Scientist: How does a nanobody grip a surface made largely of loops, where aromatic rings favor burial but neighboring charges and backbone groups need water or polar partners? That is the problem at this site on hydroxyacylglutathione hydrolase GloC, from Candidatus Acetothermia bacterium.

The target sequence is: MVFQVLETPGHTPGSVTFKSGGMLFTGDTLFAGSCGRTDFPGGDWRAMLASLKRLYELPGEFKVYPGHEWTTTLGDERRTNCFMRQALDEA

The starting nanobody is: QVQLVESGGGSVQAGGSLRLSCAASGKLSNFYLVGWFRQAPGKEREGVAALLVEYDLPYYADSVKGRFTVSLDNAKNTVYLQMNSLKPEDTALYYCAAIPKGSFPSSPRSSFQYWGQGTQVTVSA

Modelled complex:
């Protein structure tokens, strides 16, 4: 089994997303209907937007496992997540 | 201002069903997210299910997917959690919570501003 590590900074400079098959483990970057905070030391909103755009642009469909709460799919978040939409418009 | 009142909790045997209700004092269209959380003794509170109100889009924890269904009734300003195939592990105090529109979440836990008192669900083996 192979995990790819994607750099998805924003919540912290070192935040990453693990990708394996049809699964994404998004930590504190992407949540169902939300995204991680960037107002703590080391947080960076422009980096978060770039990271959300990077996740949006991944080819295919993924089950998303955030660091907290409930799971979602990348397809649902592409269609409905206001922060991912903002990332496309601004990043 | 906004009050959330849960009902429908009770005791059932494993394999049984319950439907929880969360009645809001205002219109559901005023909310961004409505969520169901649960807390068992000795455990941290965990998200069970949520509904992104504008899109009628449900989210679920993996442990309940396929067994629980969240839905809404705008005429009654009520959100439901239909719980089927209940297991002893589902025993917990269940809370309804909501994020108002215009308060976009930057952290799911800190953004849920309105909370109900909770309703107990007990599932016996």
């Amino acid at each position: 089994m192979v995990f790819q590590v994607l750099e998805t900074p924003g919540h912290t400079p070192g935040s990453v997303t693990f990708k394996s098959g049809g699964m994404l483990f998004t930590g504190d970057t992407l949540f169902a209907g939300s995204c991680g905070r960037t107002d703590f030391p080391g947080g960076d909103w422009r980096a978060m937007l770039a990271s959300l755009k990077r996740l949006y642009e991944l080819p295919g469909e993924f089950k998303v496992y955030p660091g907290h709460e409930w799971t979602t799919t990348l397809g649902d978040e592409r269609r409905t997540n206001c922060f991912m939409r903002q990332a496309l418009d601004e990043a | 201002q906004v009050q959330l009142v849960e009902s429908g909790g009770g005791s059932v045997q494993a394999g049984g069903s319950l439907r929880l209700s969360c009645a809001a004092s205002g219109k559901l269209s005023n909310f961004y997210l409505v969520g169901w959380f649960r807390q068992a003794p000795g455990k941290e509170r965990e998200g069970v299910a949520a509904l992104l109100v504008e899109y009628d889009l449900p989210y679920y924890a993996d442990s309940v997917k396929g067994r629980f269904t969240v839905s809404l009734d705008n005429a009654k300003n009520t959100v439901y959690l239909q719980m089927n195939s209940l297991k002893p592990e589902d025993t917990a105090l269940y809370y309804c919570a909501a994020i108002p529109k215009g308060s976009f979440p930057s952290s799911p836990r800190s953004s849920f501003q309105y909370w109900g008192q909770g309703t107990q669900v007990t599932v016996s083996a």

Colleague: Every structure and outcome here is computed, with no experiment behind it. Numbering runs sequentially along each chain, not by an antibody scheme. Each variant is built on, and compared with, the best design so far, the incumbent.

Scientist: What does L57T+F112L do?

Colleague: It is predicted to bind far worse. In the incumbent, Leu57 in CDR2 rests against target Asp76 and Thr80, and Phe112 in CDR3 against target Trp70. With both side chains smaller, no reliable binding arrangement emerges. Lost packing is a plausible cause, but neither replacement is isolated.

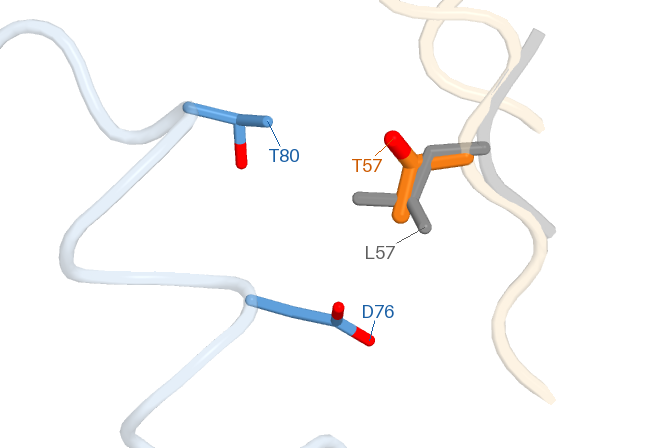
L57T is shown near target Asp76 and Thr80, with the old side chain gray, the new one orange and target residues blue. Only one of the repeated predictions is pictured each time, with dashes for its possible hydrogen bonds; the text follows the consensus of the predictions, so the two can differ.

Scientist: And L52H+S110E?

Colleague: That pair is expected to enhance affinity and becomes the incumbent. In CDR2, Leu52 leans on target Thr80, whereas the polar ring of His52 hydrogen-bonds to that residue's backbone. CDR3 position 110 has no consistent contact before or after. Elsewhere, binder Tyr32 and Ser107 gain hydrogen bonds while binder Tyr59 and Asp62 lose theirs, so the source of the gain is uncertain.

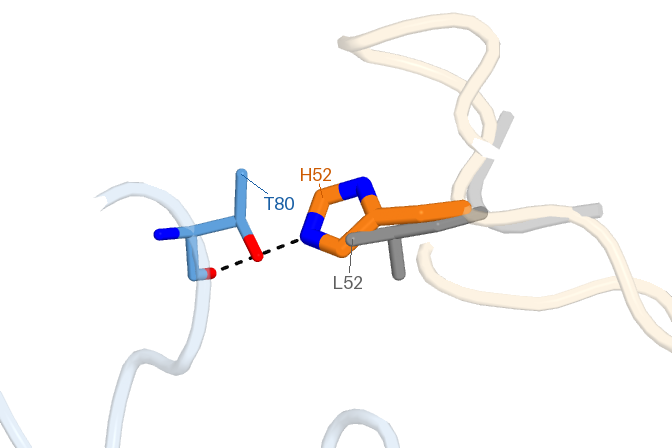
L52H is shown beside target Thr80.

Scientist: What about S107L+R109E in CDR3?

Colleague: The modelled interaction gets weaker. Binder Ser107 hydrogen-bonds to target Thr38 and touches target Trp45; leucine, lacking a hydroxyl, meets target Phe31 instead. Binder Arg109 forms a salt bridge with target Asp39, while the glutamate replacing it lands near target Glu69, where like charges probably repel.

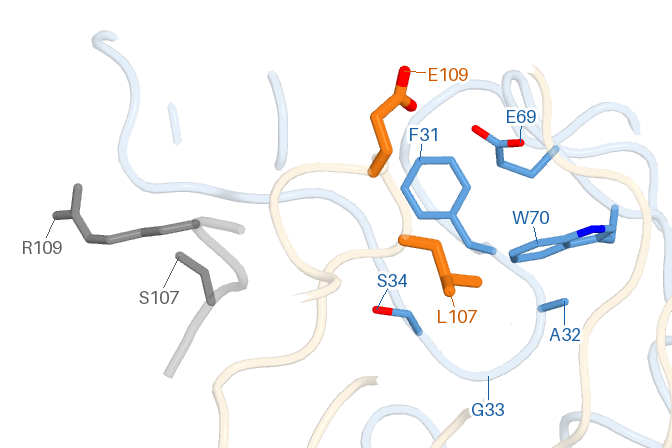
S107L+R109E is shown with target Phe31, Glu69 and Trp70.

Scientist: How does S107L+P108T fare?

Colleague: It is predicted to destabilize the complex greatly. The serine that bonds to target Thr38 goes again, along with binder Pro108, which lies against target Cys35 and Phe83. Proline restricts the backbone, so CDR3 may change shape, but there is no dependable structure to confirm that.

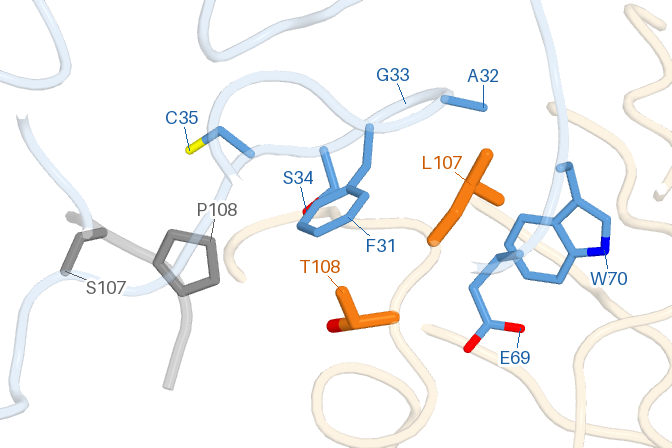
S107L+P108T is shown with target Phe31, Cys35 and Trp70.

Scientist: What happens with F104N+S107P in the same loop?

Colleague: This variant is predicted to bind better, and both replacements are carried forward. Binder Phe104 packs against target Phe83, which Asn104 only grazes. Binder Pro107 meets target Arg37 in place of Thr38 and Trp45. The loop appears to resettle: its Pro105 now covers target Phe83 and makes a backbone hydrogen bond to target Ser34, while its Ser106 bonds to the backbone of target Cys35. These gains may outweigh the lost aromatic contact.

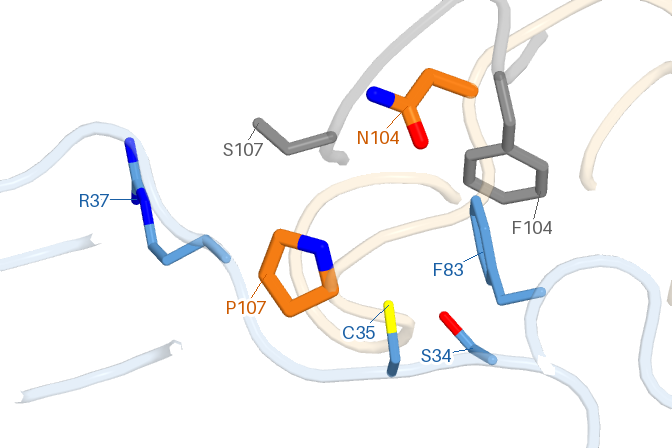
F104N+S107P is shown with target Ser34, Cys35, Arg37 and Phe83.

Scientist: And N104K?

Colleague: It is expected to reduce affinity. Lysine, like asparagine, merely brushes target Phe83, so the local contact explains little. Farther away, framework Gly47, Ala49 and Tyr60 lose backbone hydrogen bonds to target Glu69, Trp70 and Thr71, suggesting that the nanobody sits differently.

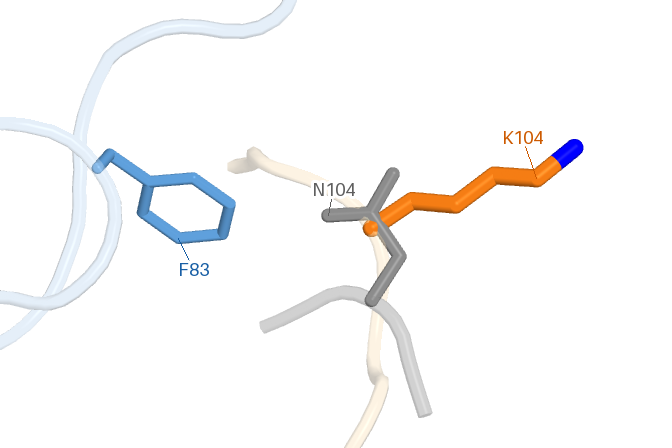
N104K is shown beside target Phe83.

Scientist: What does P108G change?

Colleague: Predicted binding is essentially unchanged, and the incumbent stays. Binder Pro108 now rests on target Phe31 and Ser34; glycine swaps that packing for a hydrogen bond between its backbone and that of target Cys35. Its flexibility may allow a different, comparable fit.

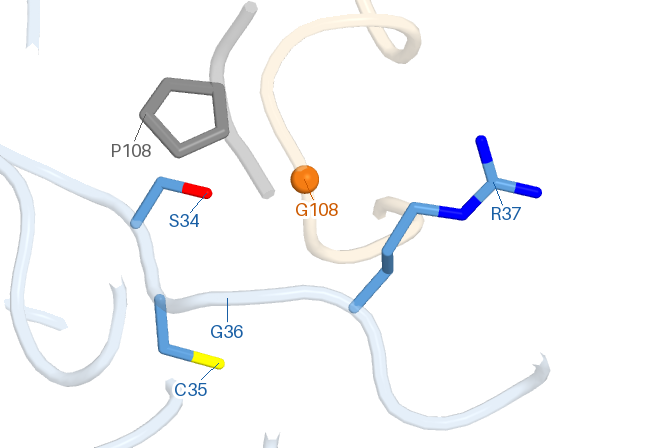
P108G is shown with target Ser34, Cys35, Gly36 and Arg37.

Scientist: How about F31L+N104K?

Colleague: The pair is predicted to bind worse. The binder's position 31, in CDR1, has no lasting target contact with either side chain. Binder Lys104 again skims target Phe83, and the same framework bonds disappear as with N104K alone, so the lysine probably accounts for the decline.

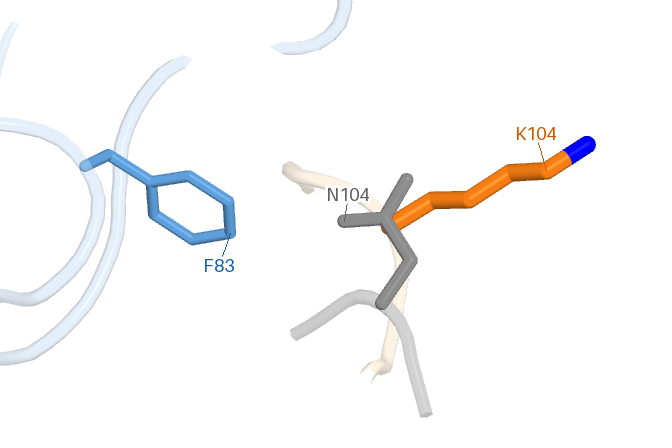
N104K is shown with target Phe83.

Scientist: And Y55N+P107A?

Colleague: The modelled interaction gets much weaker. Tyr55 in CDR2 lies against target Thr80 and hydrogen-bonds to target Arg85, while binder Pro107 contacts target Arg37. The variant cannot be placed with confidence. Asparagine may lack the necessary reach, and alanine may loosen CDR3.

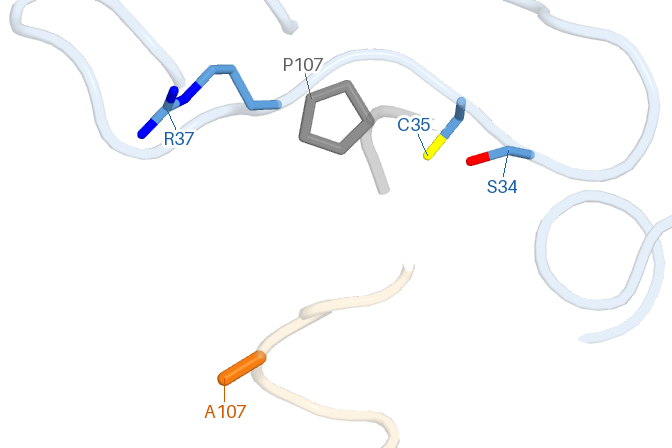
P107A is shown with target Ser34, Cys35 and Arg37.

Scientist: What does the reversion H52L do?

Colleague: Expected affinity stays about level, so His52 is retained. Leucine cannot make histidine's bond to the backbone of target Thr80 and hardly reaches that residue. In possible compensation, binder Tyr59 bonds to target Gly33 and Glu77, and binder Asp62 pairs with target Lys63. Histidine thus seems dispensable in this setting.

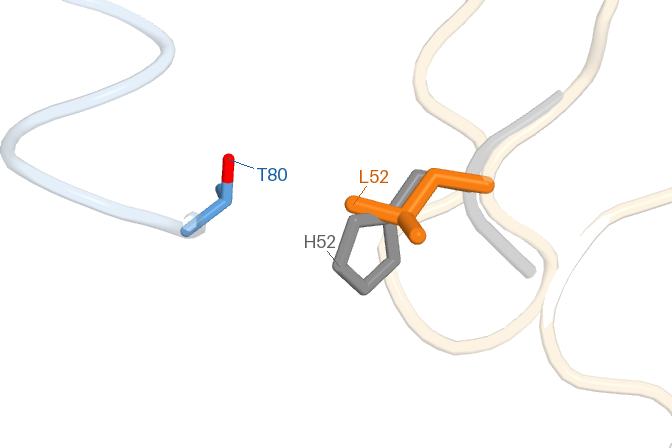
H52L is shown beside target Thr80.

Scientist: What about L57I+N104Q?

Colleague: It is expected to reduce affinity sharply. Binder Ile57, branching closer to the backbone than leucine, keeps contact with target Asp76 but loses Thr80. The longer binder Gln104 only skims target Gly33, Cys82 and Phe83, and CDR3 loses hydrogen bonds to target Ser34 and Cys35. Either replacement could be responsible, though both are chemically conservative.

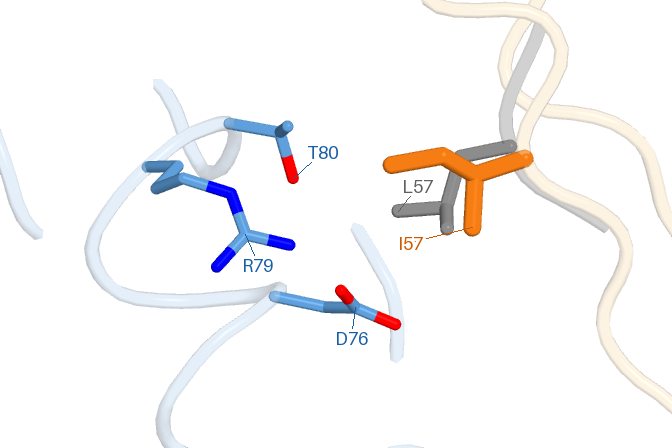
L57I is shown with target Asp76, Arg79 and Thr80.

Scientist: And P108E+R109Y?

Colleague: Together they are predicted to destabilize the complex. Binder position 108 trades packing against target Phe31 and Ser34 for a negative charge beside target Asp39. Binder Arg109, by now salt-bridged to target Glu69, gives way to a tyrosine with no steady partner. Both changes look poorly suited to these acidic neighbors.

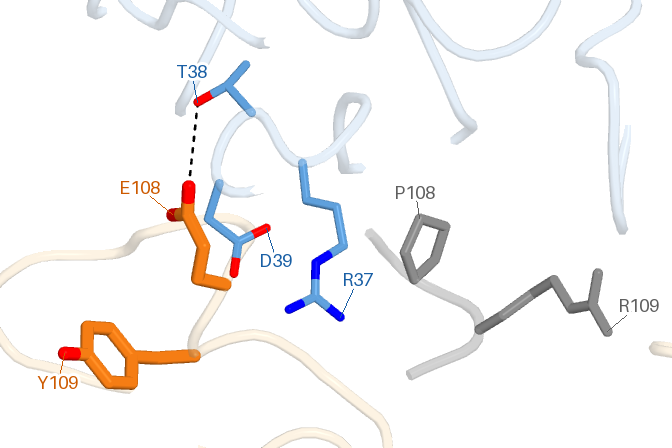
P108E+R109Y is shown with target Arg37, Thr38 and Asp39.

Scientist: How does L57G+S106V compare?

Colleague: It is predicted to bind much worse, with no trustworthy placement. Glycine removes the side chain that meets target Asp76 and Thr80. Binder Ser106 hydrogen-bonds to the target backbone at Cys35 and Gly36, where valine would add bulk and offer no hydroxyl. Separate parts of the interface may therefore suffer at once.

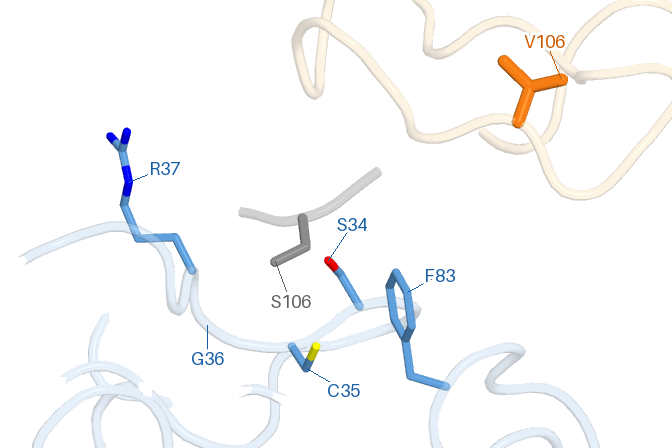
S106V is shown with target Cys35, Gly36 and Phe83.

Scientist: What does F112V do?

Colleague: The modelled interaction gets stronger, making this the incumbent. Binder Phe112 touches target Trp70, whereas valine has no regular contact, so direct packing cannot explain the gain. The smaller residue may let the nanobody reseat: its Phe37 meets target Glu69, its Tyr59 bonds to target Glu77, and its Asp62 forms a salt bridge with target Lys63, although some hydrogen bonds involving backbone are lost.

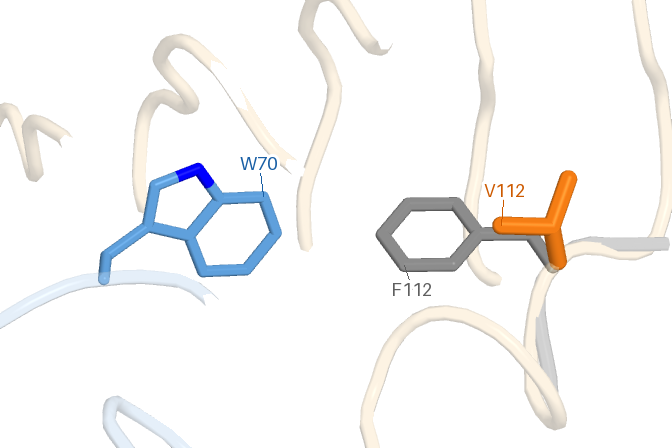
F112V is shown beside target Trp70.

Scientist: And H52L+P108R?

Colleague: That combination is expected to reduce affinity greatly. It removes the histidine bonded to target Thr80 and the proline now nestled against target Phe31, Glu69 and Trp70, and no convincing complex results. The earlier tolerance of H52L casts suspicion on the long, charged arginine, but the background has since changed.

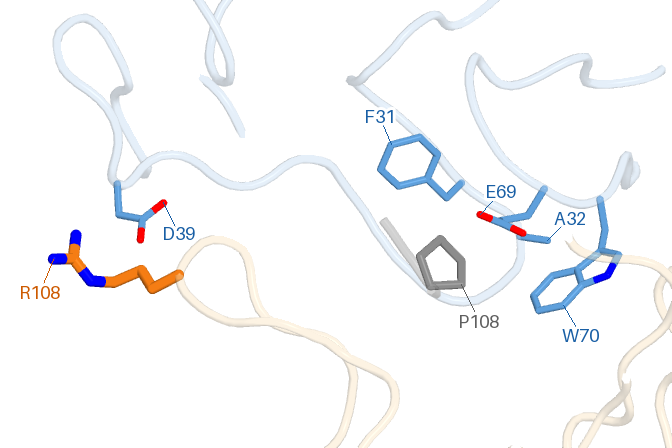
P108R is shown with target Phe31, Asp39, Glu69 and Trp70.

Scientist: What about P108S?

Colleague: It is predicted to destabilize the complex severely. Serine contacts target Arg37 instead of Phe31, Glu69 and Trp70, and binder Pro105 and Pro107 lose packing too. Since glycine is tolerated in the earlier Phe112 background, proline may matter particularly in the present arrangement.

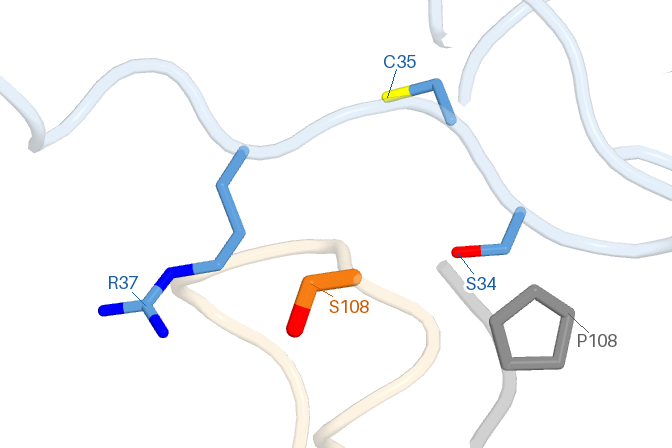
P108S is shown with target Ser34, Cys35 and Arg37.

Scientist: Which design comes out best overall?

Colleague: The one carrying L52H+F104N+S107P+S110E+F112V. It is predicted to bind far better than the start, with a confidently modelled interface.

Its sequence is: QVQLVESGGGSVQAGGSLRLSCAASGKLSNFYLVGWFRQAPGKEREGVAALHVEYDLPYYADSVKGRFTVSLDNAKNTVYLQMNSLKPEDTALYYCAAIPKGSNPSPPRESVQYWGQGTQVTVSA

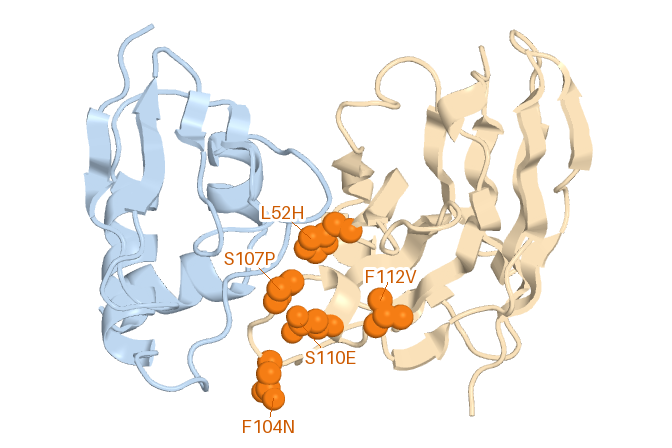
The whole complex shows the target in pale blue and the binder in pale orange, with side chains that differ from the start as orange spheres.

Scientist: So what does this target want from a binder?

Colleague: The predictions favor nonpolar surfaces around target Trp70, supplied by binder Phe37, Ala50, Tyr59 and Pro108, and against target Thr80, supplied by binder Tyr55 and Leu57. Histidine or leucine can serve at binder position 52. Hydrogen bonds join binder Tyr32 to target Gly33, and the framework backbone to target Glu69 and Thr71. Acidic binder Asp62 and Glu110 end up paired with target Lys63 and Arg37.

In CDR3, they favor compact residues: Pro105 against target Trp45 and Phe83, Ser106 bonding through its backbone to target Ser34 and Cys35, and Pro107 and Pro108 against target Phe31. They prefer asparagine over lysine at binder position 104 and valine over phenylalanine at 112. They disfavor serine at 108 and, on evidence from paired replacements only, trimming binder Tyr55 or Leu57 or placing acids beside target Asp39 and Glu69.